# A nanobody at the edge of an MBL fold metallo-hydrolase

The surface this nanobody covers lies near the C-terminus of its target, an MBL fold metallo-hydrolase. Exposed strands offer backbone hydrogen bonds and nonpolar side chains, while an adjoining helix and loop carry acidic groups. All structures and outcomes here are computed, and none has been tested experimentally.

Target sequence: MKITWFGGTTVRVHLGGMILVVDAAGAPTGIDQAELLSGADRSVSLSSPDPSLSVIDPTGWRPRRVRRAIDENEREEPVELFLIGDGSLLIEAVGEPPLVLLCGPPPRFGRWADDSVLVMFGAGEEMAASATLLLDIARPRLIVLAAPESEVDPAISAIAEHLGGAGLVALETGLALEV

Starting nanobody: EVQLLESGGGLVQAGDSLRLSCAASGRTFSDYDMGWFRQAPGKEREFVAAINWDGSIKYYADSVKGRFTISRDNAKNTVYLQMNSLKPEDTAIYYCAAELASPFQRFSRRGDYQYWGQGTQVTVSS

Predicted complex (target, then binder):
Amino acid sequence: MKITWFGGTTVRVHLGGMILVVDAAGAPTGIDQAELLSGADRSVSLSSPDPSLSVIDPTGWRPRRVRRAIDENEREEPVELFLIGDGSLLIEAVGEPPLVLLCGPPPRFGRWADDSVLVMFGAGEEMAASATLLLDIARPRLIVLAAPESEVDPAISAIAEHLGGAGLVALETGLALEV
Amino acid sequence: EVQLLESGGGLVQAGDSLRLSCAASGRTFSDYDMGWFRQAPGKEREFVAAINWDGSIKYYADSVKGRFTISRDNAKNTVYLQMNSLKPEDTAIYYCAAELASPFQRFSRRGDYQYWGQGTQVTVSS
């Protein structure tokens, strides 16, 4: 998967052969909307979510089973989107780790979170508190801090001792993370 | 101490592809995060791409995403930059860089990279 952060909660995700843009309308001033949305297959808003998106309890959720039969050449929904908690998004594609865009306190997760990539936004103290709570119950593959450097630096100091085997990465605007 | 040697640069036309290689010697290559940087004449050195020690995490500058691919082969102590759909603005000296891996990774154009190669010239004509 590829993740590009544009500031705030605005991200462009290439996952499952599709391009998803999150919070395009809320992008920081100076972001070219046409370029941001270029080639996008879907656009979603976390603040005004599409009512057709499923709201799920992430503690009970299970990743889709990969079909490996030769007669299974394609899937109807290469990427599925689920609303979790208040304003957070779970994104699934077969063959990719689960992707969480976490915009508030972490909900309780199932065991699937141990393989997940979690993107956190907002103030460094809130990200550190959320990551610490999360790391008590799950060990994600990667925690991604999508925030300004002034918020990231104090968050790293608070999170690093709790990581265990989880990775920790800070984004810069305009860089593409590939996992 | 790690020593880095870039190769694969040259003169190509716009739309062509090139593959840069960076051979590492000295210390255990799998302990290092690796990066590619470039510097055009009269400009500051800029970040191109980075890859962590086991290749599970990659970063790309926005200007090269979708066109360039970073990879590594830890058995051969080599990092690669596959450059597709080259443009005249990709003309630069390309540098390989290494930094001791850590649980936290910060990718920036000024980097905390400790070891640098001598660079290889890439020239893209229109």

Numbering is sequential along each chain, without an antibody scheme, and every residue numbered above 140 is the target's. Initially, the binder's CDR2 loop and nearby framework lie along target Gly174 to Glu178, while CDR3 pairs with the backbone of Leu168 and Ala170 and reaches the helix. Each variant is made from, and compared with, the best design so far, called the reference.

## CDR3 and the target's strands

What happens on changing phenylalanine 104 to tryptophan, where the binder rests against target Ile156, Leu168, Val169 and Ala170? The change is predicted to be harmless but brings no gain, so it is not kept. Tryptophan retains Ile156 and Leu168 and trades the others for Ala160, apparently an even exchange.

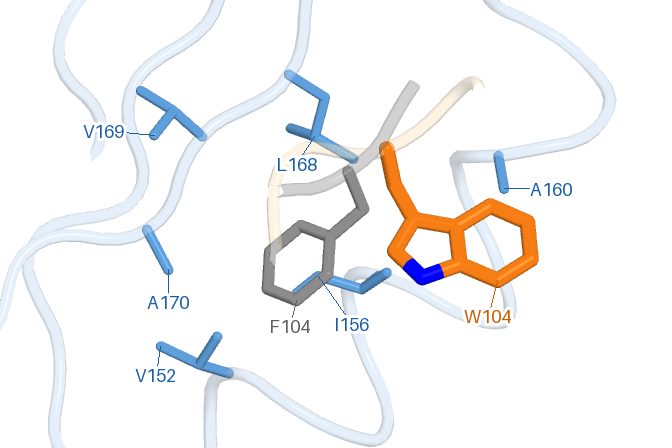
Phenylalanine 104 to tryptophan near target Ile156, Ala160 and Leu168, with the old side chain gray, the new one orange and target residues blue. Only one of the repeated predictions is pictured each time, with dashes for its possible hydrogen bonds; the discussion ignores those that don't recur across predictions.

What about lysine 58 to valine with serine 108 to glycine? Lys58 lies against target Glu178 and bonds to its backbone, while Ser108 grazes Glu172. This variant is predicted to bind far worse, with no reliable placement on the target. Poorer packing or a floppier CDR3 could be responsible.

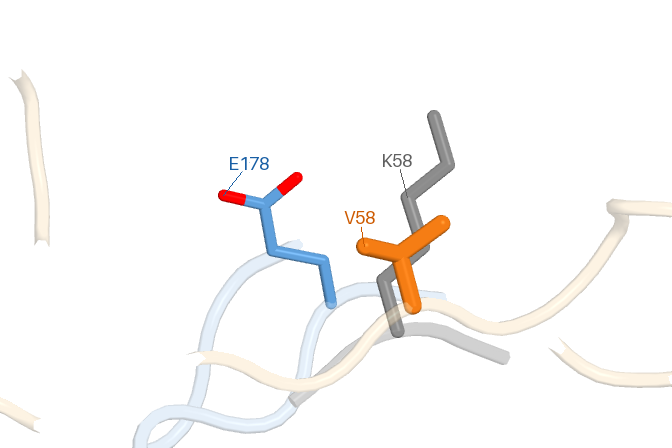
Lysine 58 to valine beside target Glu178.

How does the binder respond to phenylalanine 104 to leucine and arginine 106 to asparagine? The ring covers the patch around target Ile156, and the arginine forms salt bridges with Glu149 and Asp153. The pair is predicted to be very harmful. No dependable complex emerges, perhaps because nonpolar bulk and charge pairing are lost together.

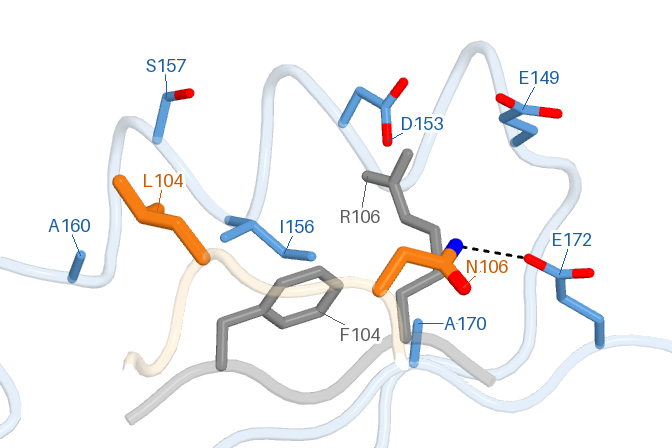
Phenylalanine 104 to leucine and arginine 106 to asparagine, near target Glu149, Asp153 and Ile156.

## CDR3 and the acidic side chains

Does arginine 110 to leucine matter, when Arg110 has no lasting contact with the target? It is predicted to strengthen binding greatly, and this variant becomes the reference. Leu110 makes no lasting contact either, but binder Ser108 now hydrogen-bonds to target Glu172 and Arg109 forms a salt bridge with Glu149, while Tyr60 lets go of Glu178. The benefit seems indirect, possibly through how the loop settles.

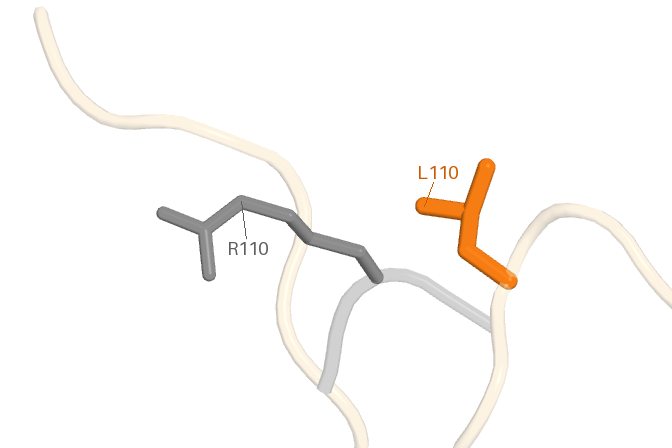
Arginine 110 to leucine, with no target residue near enough to show.

What follows from phenylalanine 104 to tyrosine with arginine 109 to methionine? Phe104 touches target Ile156, Leu168 and Ala170, and Arg109 pairs with Glu149. The variant is expected to be a weaker binder. Tyrosine keeps only Ile156, and uncharged methionine merely brushes Glu149. Either loss could outweigh a new hydrogen bond from binder Tyr59 to the Ala170 backbone.

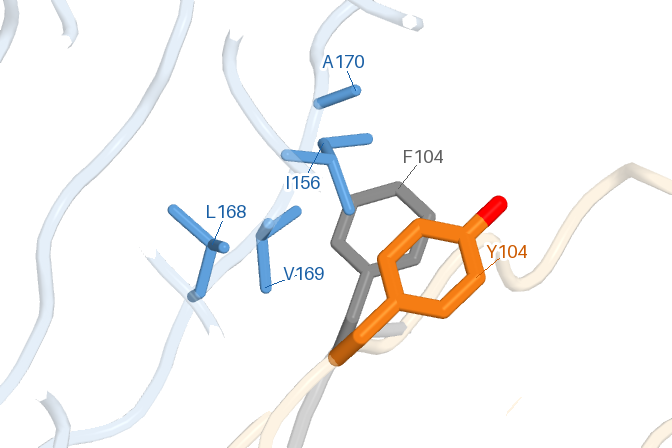
Phenylalanine 104 to tyrosine among target Ile156, Leu168, Val169 and Ala170.

And serine 56 to threonine with serine 108 to glycine? Ser56 skims target Glu178 and Val179, while Ser108 bonds to Glu172. Together the changes are predicted to weaken binding. Threonine sits much as serine does, so the likelier cause is glycine, which drops the hydrogen bond and may loosen the loop.

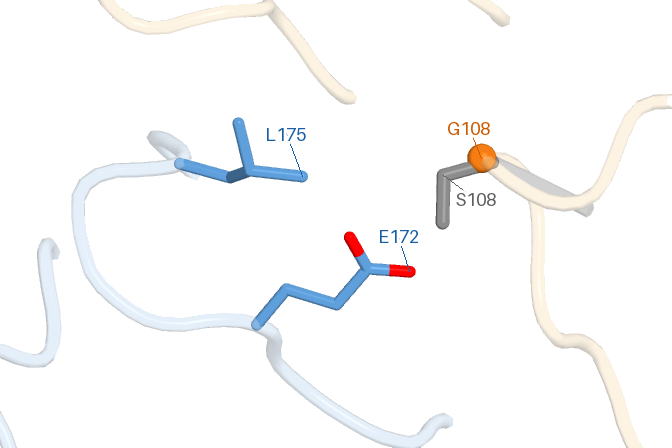
Serine 108 to glycine near target Glu172 and Leu175.

What comes of combining glutamine 105 to methionine, phenylalanine 107 to serine, serine 108 to threonine and arginine 109 to proline? Gln105 pairs with the backbone of target Leu168 and Ala170, Phe107 grazes Val169, Ser108 bonds to Glu172 and Arg109 to Glu149. The combination is predicted to bind far worse. Thr108 keeps its bond and Ser107 reaches Ala170 and Leu171, but Met105 lacks the Ala170 bond, the salt bridge at 109 disappears and binder Tyr59 loses contacts. Proline may distort the loop, though its effect is not isolated.

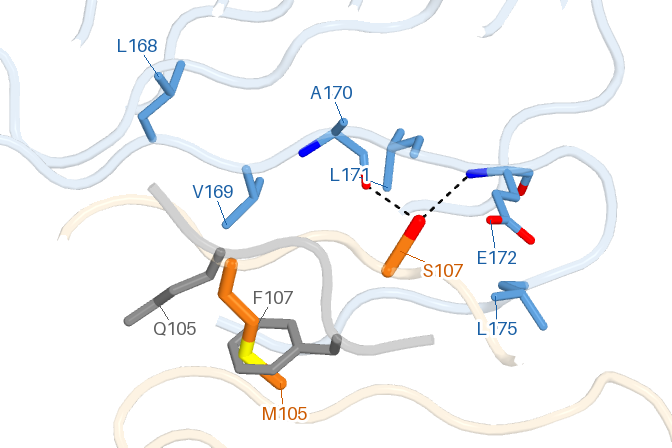
Glutamine 105 to methionine and phenylalanine 107 to serine, along target Leu168 to Glu172.

## CDR2 and the aromatic contacts

What is the effect of serine 56 to asparagine with tyrosine 59 to serine? Ser56 lies at the fringe by target Glu178 and Val179, whereas Tyr59 nestles against Leu171, Leu175, Ala176 and Leu177 and bonds to the Glu172 backbone. Predicted binding is about unchanged, and the reference stays. Asn56 remains peripheral, Ser59 bonds to the Ala176 backbone and binder Phe104 gains Val152. These new contacts may offset the missing ring.

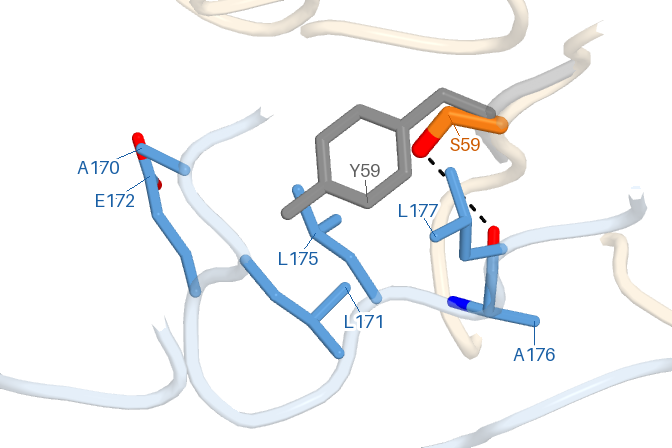
Tyrosine 59 to serine beside target Leu171, Glu172, Ala176 and Leu177.

How do tyrosine 59 to phenylalanine, phenylalanine 104 to tyrosine, arginine 106 to glycine and arginine 109 to valine fare together? The original rings sit against target Leu171 and Ile156, among others, and the arginines pair with Asp153 and Glu149. The result is expected to be a much weaker binder. The nanobody shifts: Phe59 still finds nonpolar partners, but the other new residues hardly reach the target. Binder Pro103 and Gln105 lose their backbone bonds to Leu168, which pairs with Phe107 instead. Removing both salt bridges plausibly helps unseat the loop.

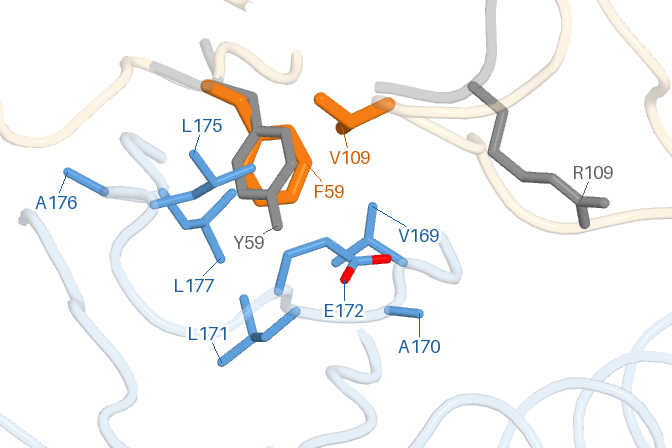
Tyrosine 59 to phenylalanine and arginine 109 to valine, near target Val169, Leu171, Leu175 and Leu177.

What does phenylalanine 107 to isoleucine do, where the ring only brushes target Val169? It is predicted to be harmful. Ile107 has no persistent contact, and binder Tyr59 loses its hold on Glu172 and Ala176, although Asp62 gains a backbone bond to Gly174. Isoleucine branches close to the backbone, which may not suit this loop's shape.

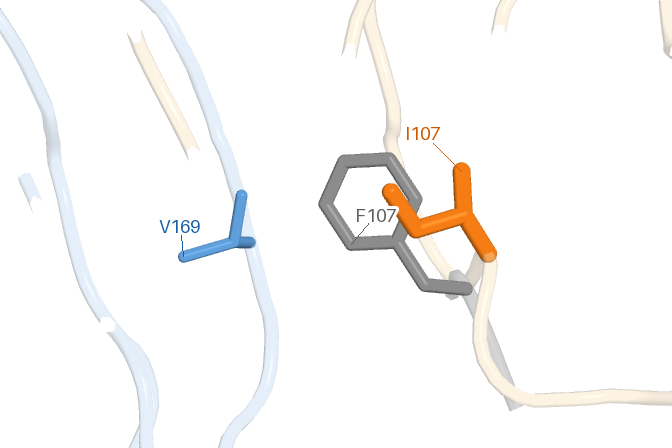
Phenylalanine 107 to isoleucine beside target Val169.

What about phenylalanine 104 to tyrosine alone, against target Ile156, Leu168 and Ala170? This variant is predicted to bind worse. The ring swaps Ala170 for Ala160, much as the tolerated tryptophan does, so contacts alone do not explain the difference. A hydroxyl may be costly to bury on this nonpolar patch.

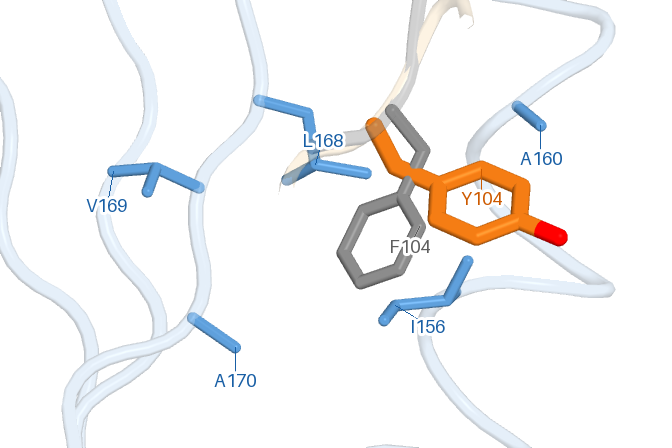
Phenylalanine 104 to tyrosine near target Ile156, Ala160, Leu168 and Ala170.

## The paired strand and the Glu172 loop

What happens with proline 103 to glycine and glutamine 105 to methionine? Both original residues make backbone bonds to target Leu168, and Gln105 also to Ala170. The pair is predicted to be helpful and joins Leu110 in the reference. The backbone bonds persist, and Met105 adds packing against Gly167 and Val169. Its flexible nonpolar side chain probably suits that strand, though glycine may contribute too.

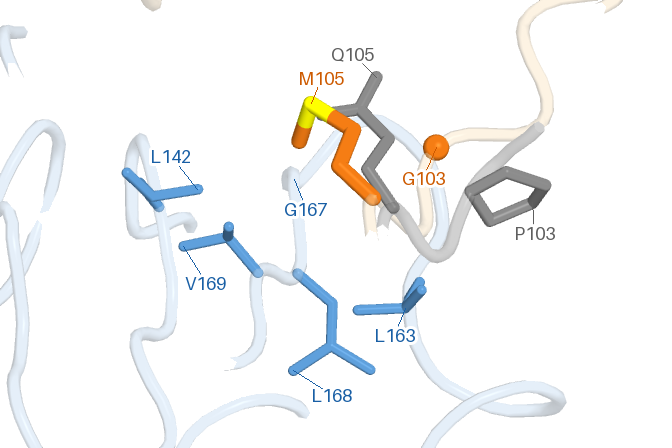
Glutamine 105 to methionine and proline 103 to glycine, near target Gly167, Leu168 and Val169.

Where do isoleucine 57 to histidine, tyrosine 59 to valine, serine 108 to lysine and arginine 109 to histidine lead? Ile57 touches target Leu142, Tyr59 lies between Leu171 and Leu177, Ser108 bonds to Glu172 and Arg109 pairs with Glu149. The set is predicted to weaken binding. His57 adds Leu177 and Lys108 forms a salt bridge with Glu172, but Val59 covers less, His109 offers Glu149 only a hydrogen bond, and binder Met105 loses its packing. The losses apparently outweigh the new charge pair.

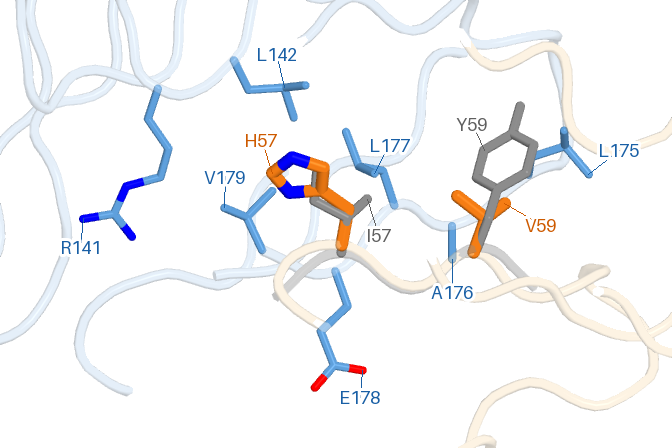
Tyrosine 59 to valine and isoleucine 57 to histidine, near target Leu142, Leu175 and Leu177.

What does serine 108 to alanine do by itself, given the serine's hydrogen bond to target Glu172? The variant is expected to be a weaker binder. Alanine only skims Glu172 and Leu175, while binder Lys65 loses a bond to Gly174 and Met105 slips off Gly167. The hydroxyl seems useful in this version of the loop.

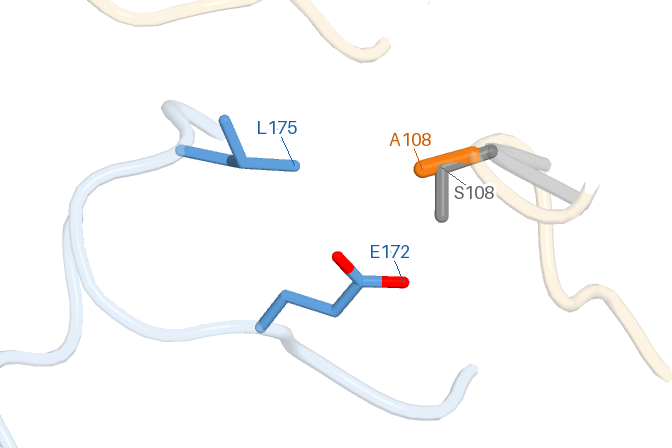
Serine 108 to alanine beside target Glu172 and Leu175.

And tyrosine 59 to arginine, glycine 103 to isoleucine, phenylalanine 104 to asparagine and serine 108 to asparagine? The rings cover the patches around target Leu171 and Ile156, Gly103 pairs with Leu168, and Ser108 bonds to Glu172. These changes are predicted to be very harmful, leaving no trustworthy binding arrangement. Placing polar groups on both nonpolar patches is one plausible cause.

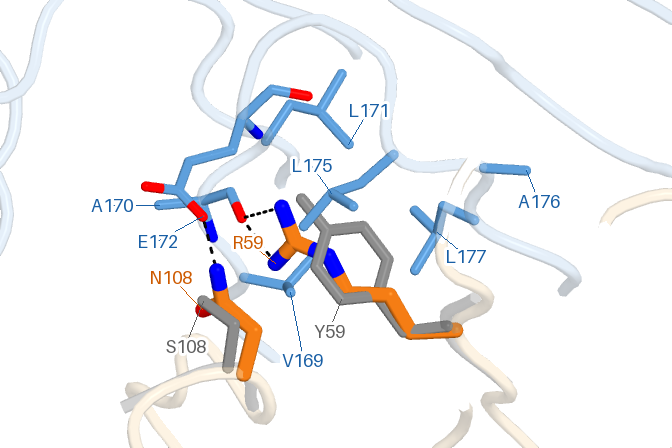
Tyrosine 59 to arginine and serine 108 to asparagine, near target Leu171, Glu172 and Leu175.

## The margins of the interface

Do leucine 100 to arginine and glutamine 114 to glutamate matter, with neither position in regular contact with the target? They are predicted to be harmless, without improving on the reference, and are not kept. The new side chains also stay clear of the target, which may be why their charges matter little.

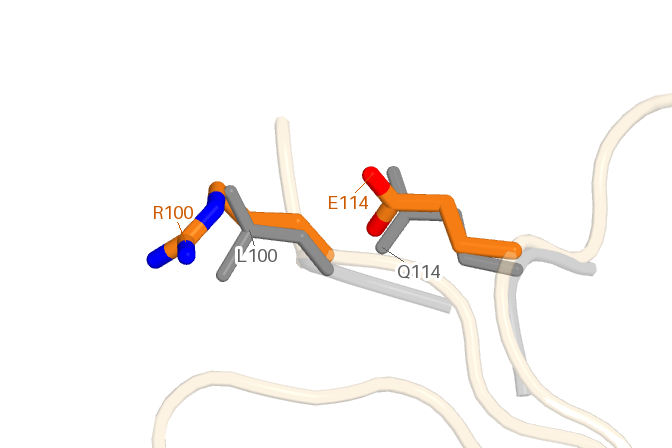
Leucine 100 to arginine and glutamine 114 to glutamate, with no target residue near enough to show.

What results from tryptophan 53 to histidine, glutamate 99 to lysine, phenylalanine 107 to leucine and serine 108 to alanine? Trp53 and Glu99 have no stable target contact, Phe107 now leans on target Val169, and Ser108 bonds to Glu172. This variant is predicted to bind better and becomes the reference. The contacts do not explain why: His53, Lys99 and Leu107 make no lasting ones, Ala108 loses the hydrogen bond, and binder Lys65 releases Gly174. Since Ala108 alone is unfavorable, the other changes presumably compensate, perhaps through loop shape or a more positive charge near an acidic surface.

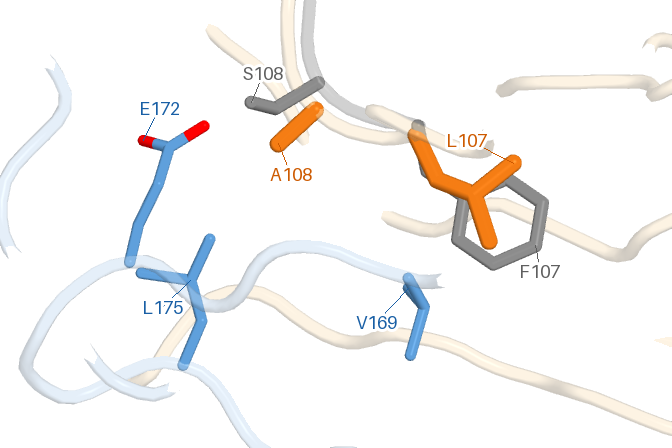
Serine 108 to alanine and phenylalanine 107 to leucine, near target Val169, Glu172 and Leu175.

## The whole interface

That variant is the best overall and is predicted to bind far better than the starting nanobody, with a confidently modelled interface. It carries His53, Lys99, Gly103, Met105, Leu107, Ala108 and Leu110.

Final sequence: EVQLLESGGGLVQAGDSLRLSCAASGRTFSDYDMGWFRQAPGKEREFVAAINHDGSIKYYADSVKGRFTISRDNAKNTVYLQMNSLKPEDTAIYYCAAKLASGFMRLARLGDYQYWGQGTQVTVSS

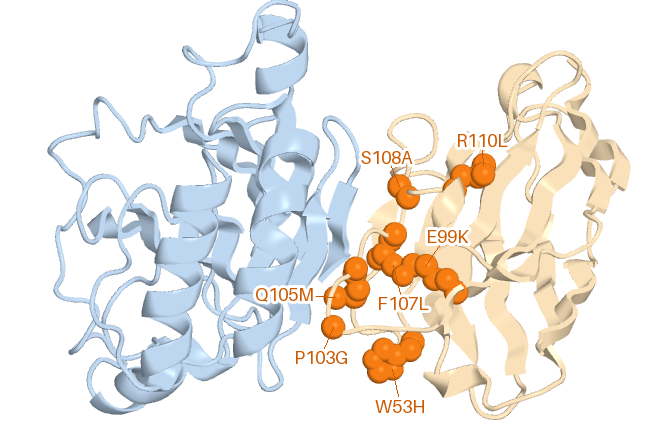
The final complex, with the target pale blue, the binder pale orange and side chains that differ from the start as orange spheres.

The predictions favor a binder that pairs backbones with the target in two places: binder positions 58 and 60 with target Glu178 and Ala176, and positions 103 and 105 with Leu168 and Ala170. Nonpolar side chains surround these bonds. Position 104 suits phenylalanine or tryptophan against Ile156, and Met105, introduced with Gly103, covers Val169. Binder Phe47, Ile57 and Tyr59 meet target leucines, although serine is tolerated at 59 alongside Asn56. Arginines at 106 and 109 complement the helix's Glu149 and Asp153, and every variant that removes either is predicted to bind worse, though always with other changes present.

The predictions also favor leucine over arginine at 110, showing that a position without direct contact can matter greatly. They argue against tyrosine at 104, isoleucine at 107, removing the Ser108 hydroxyl on its own, and combinations that strip away the ring at 104 or disturb CDR3's backbone pairing.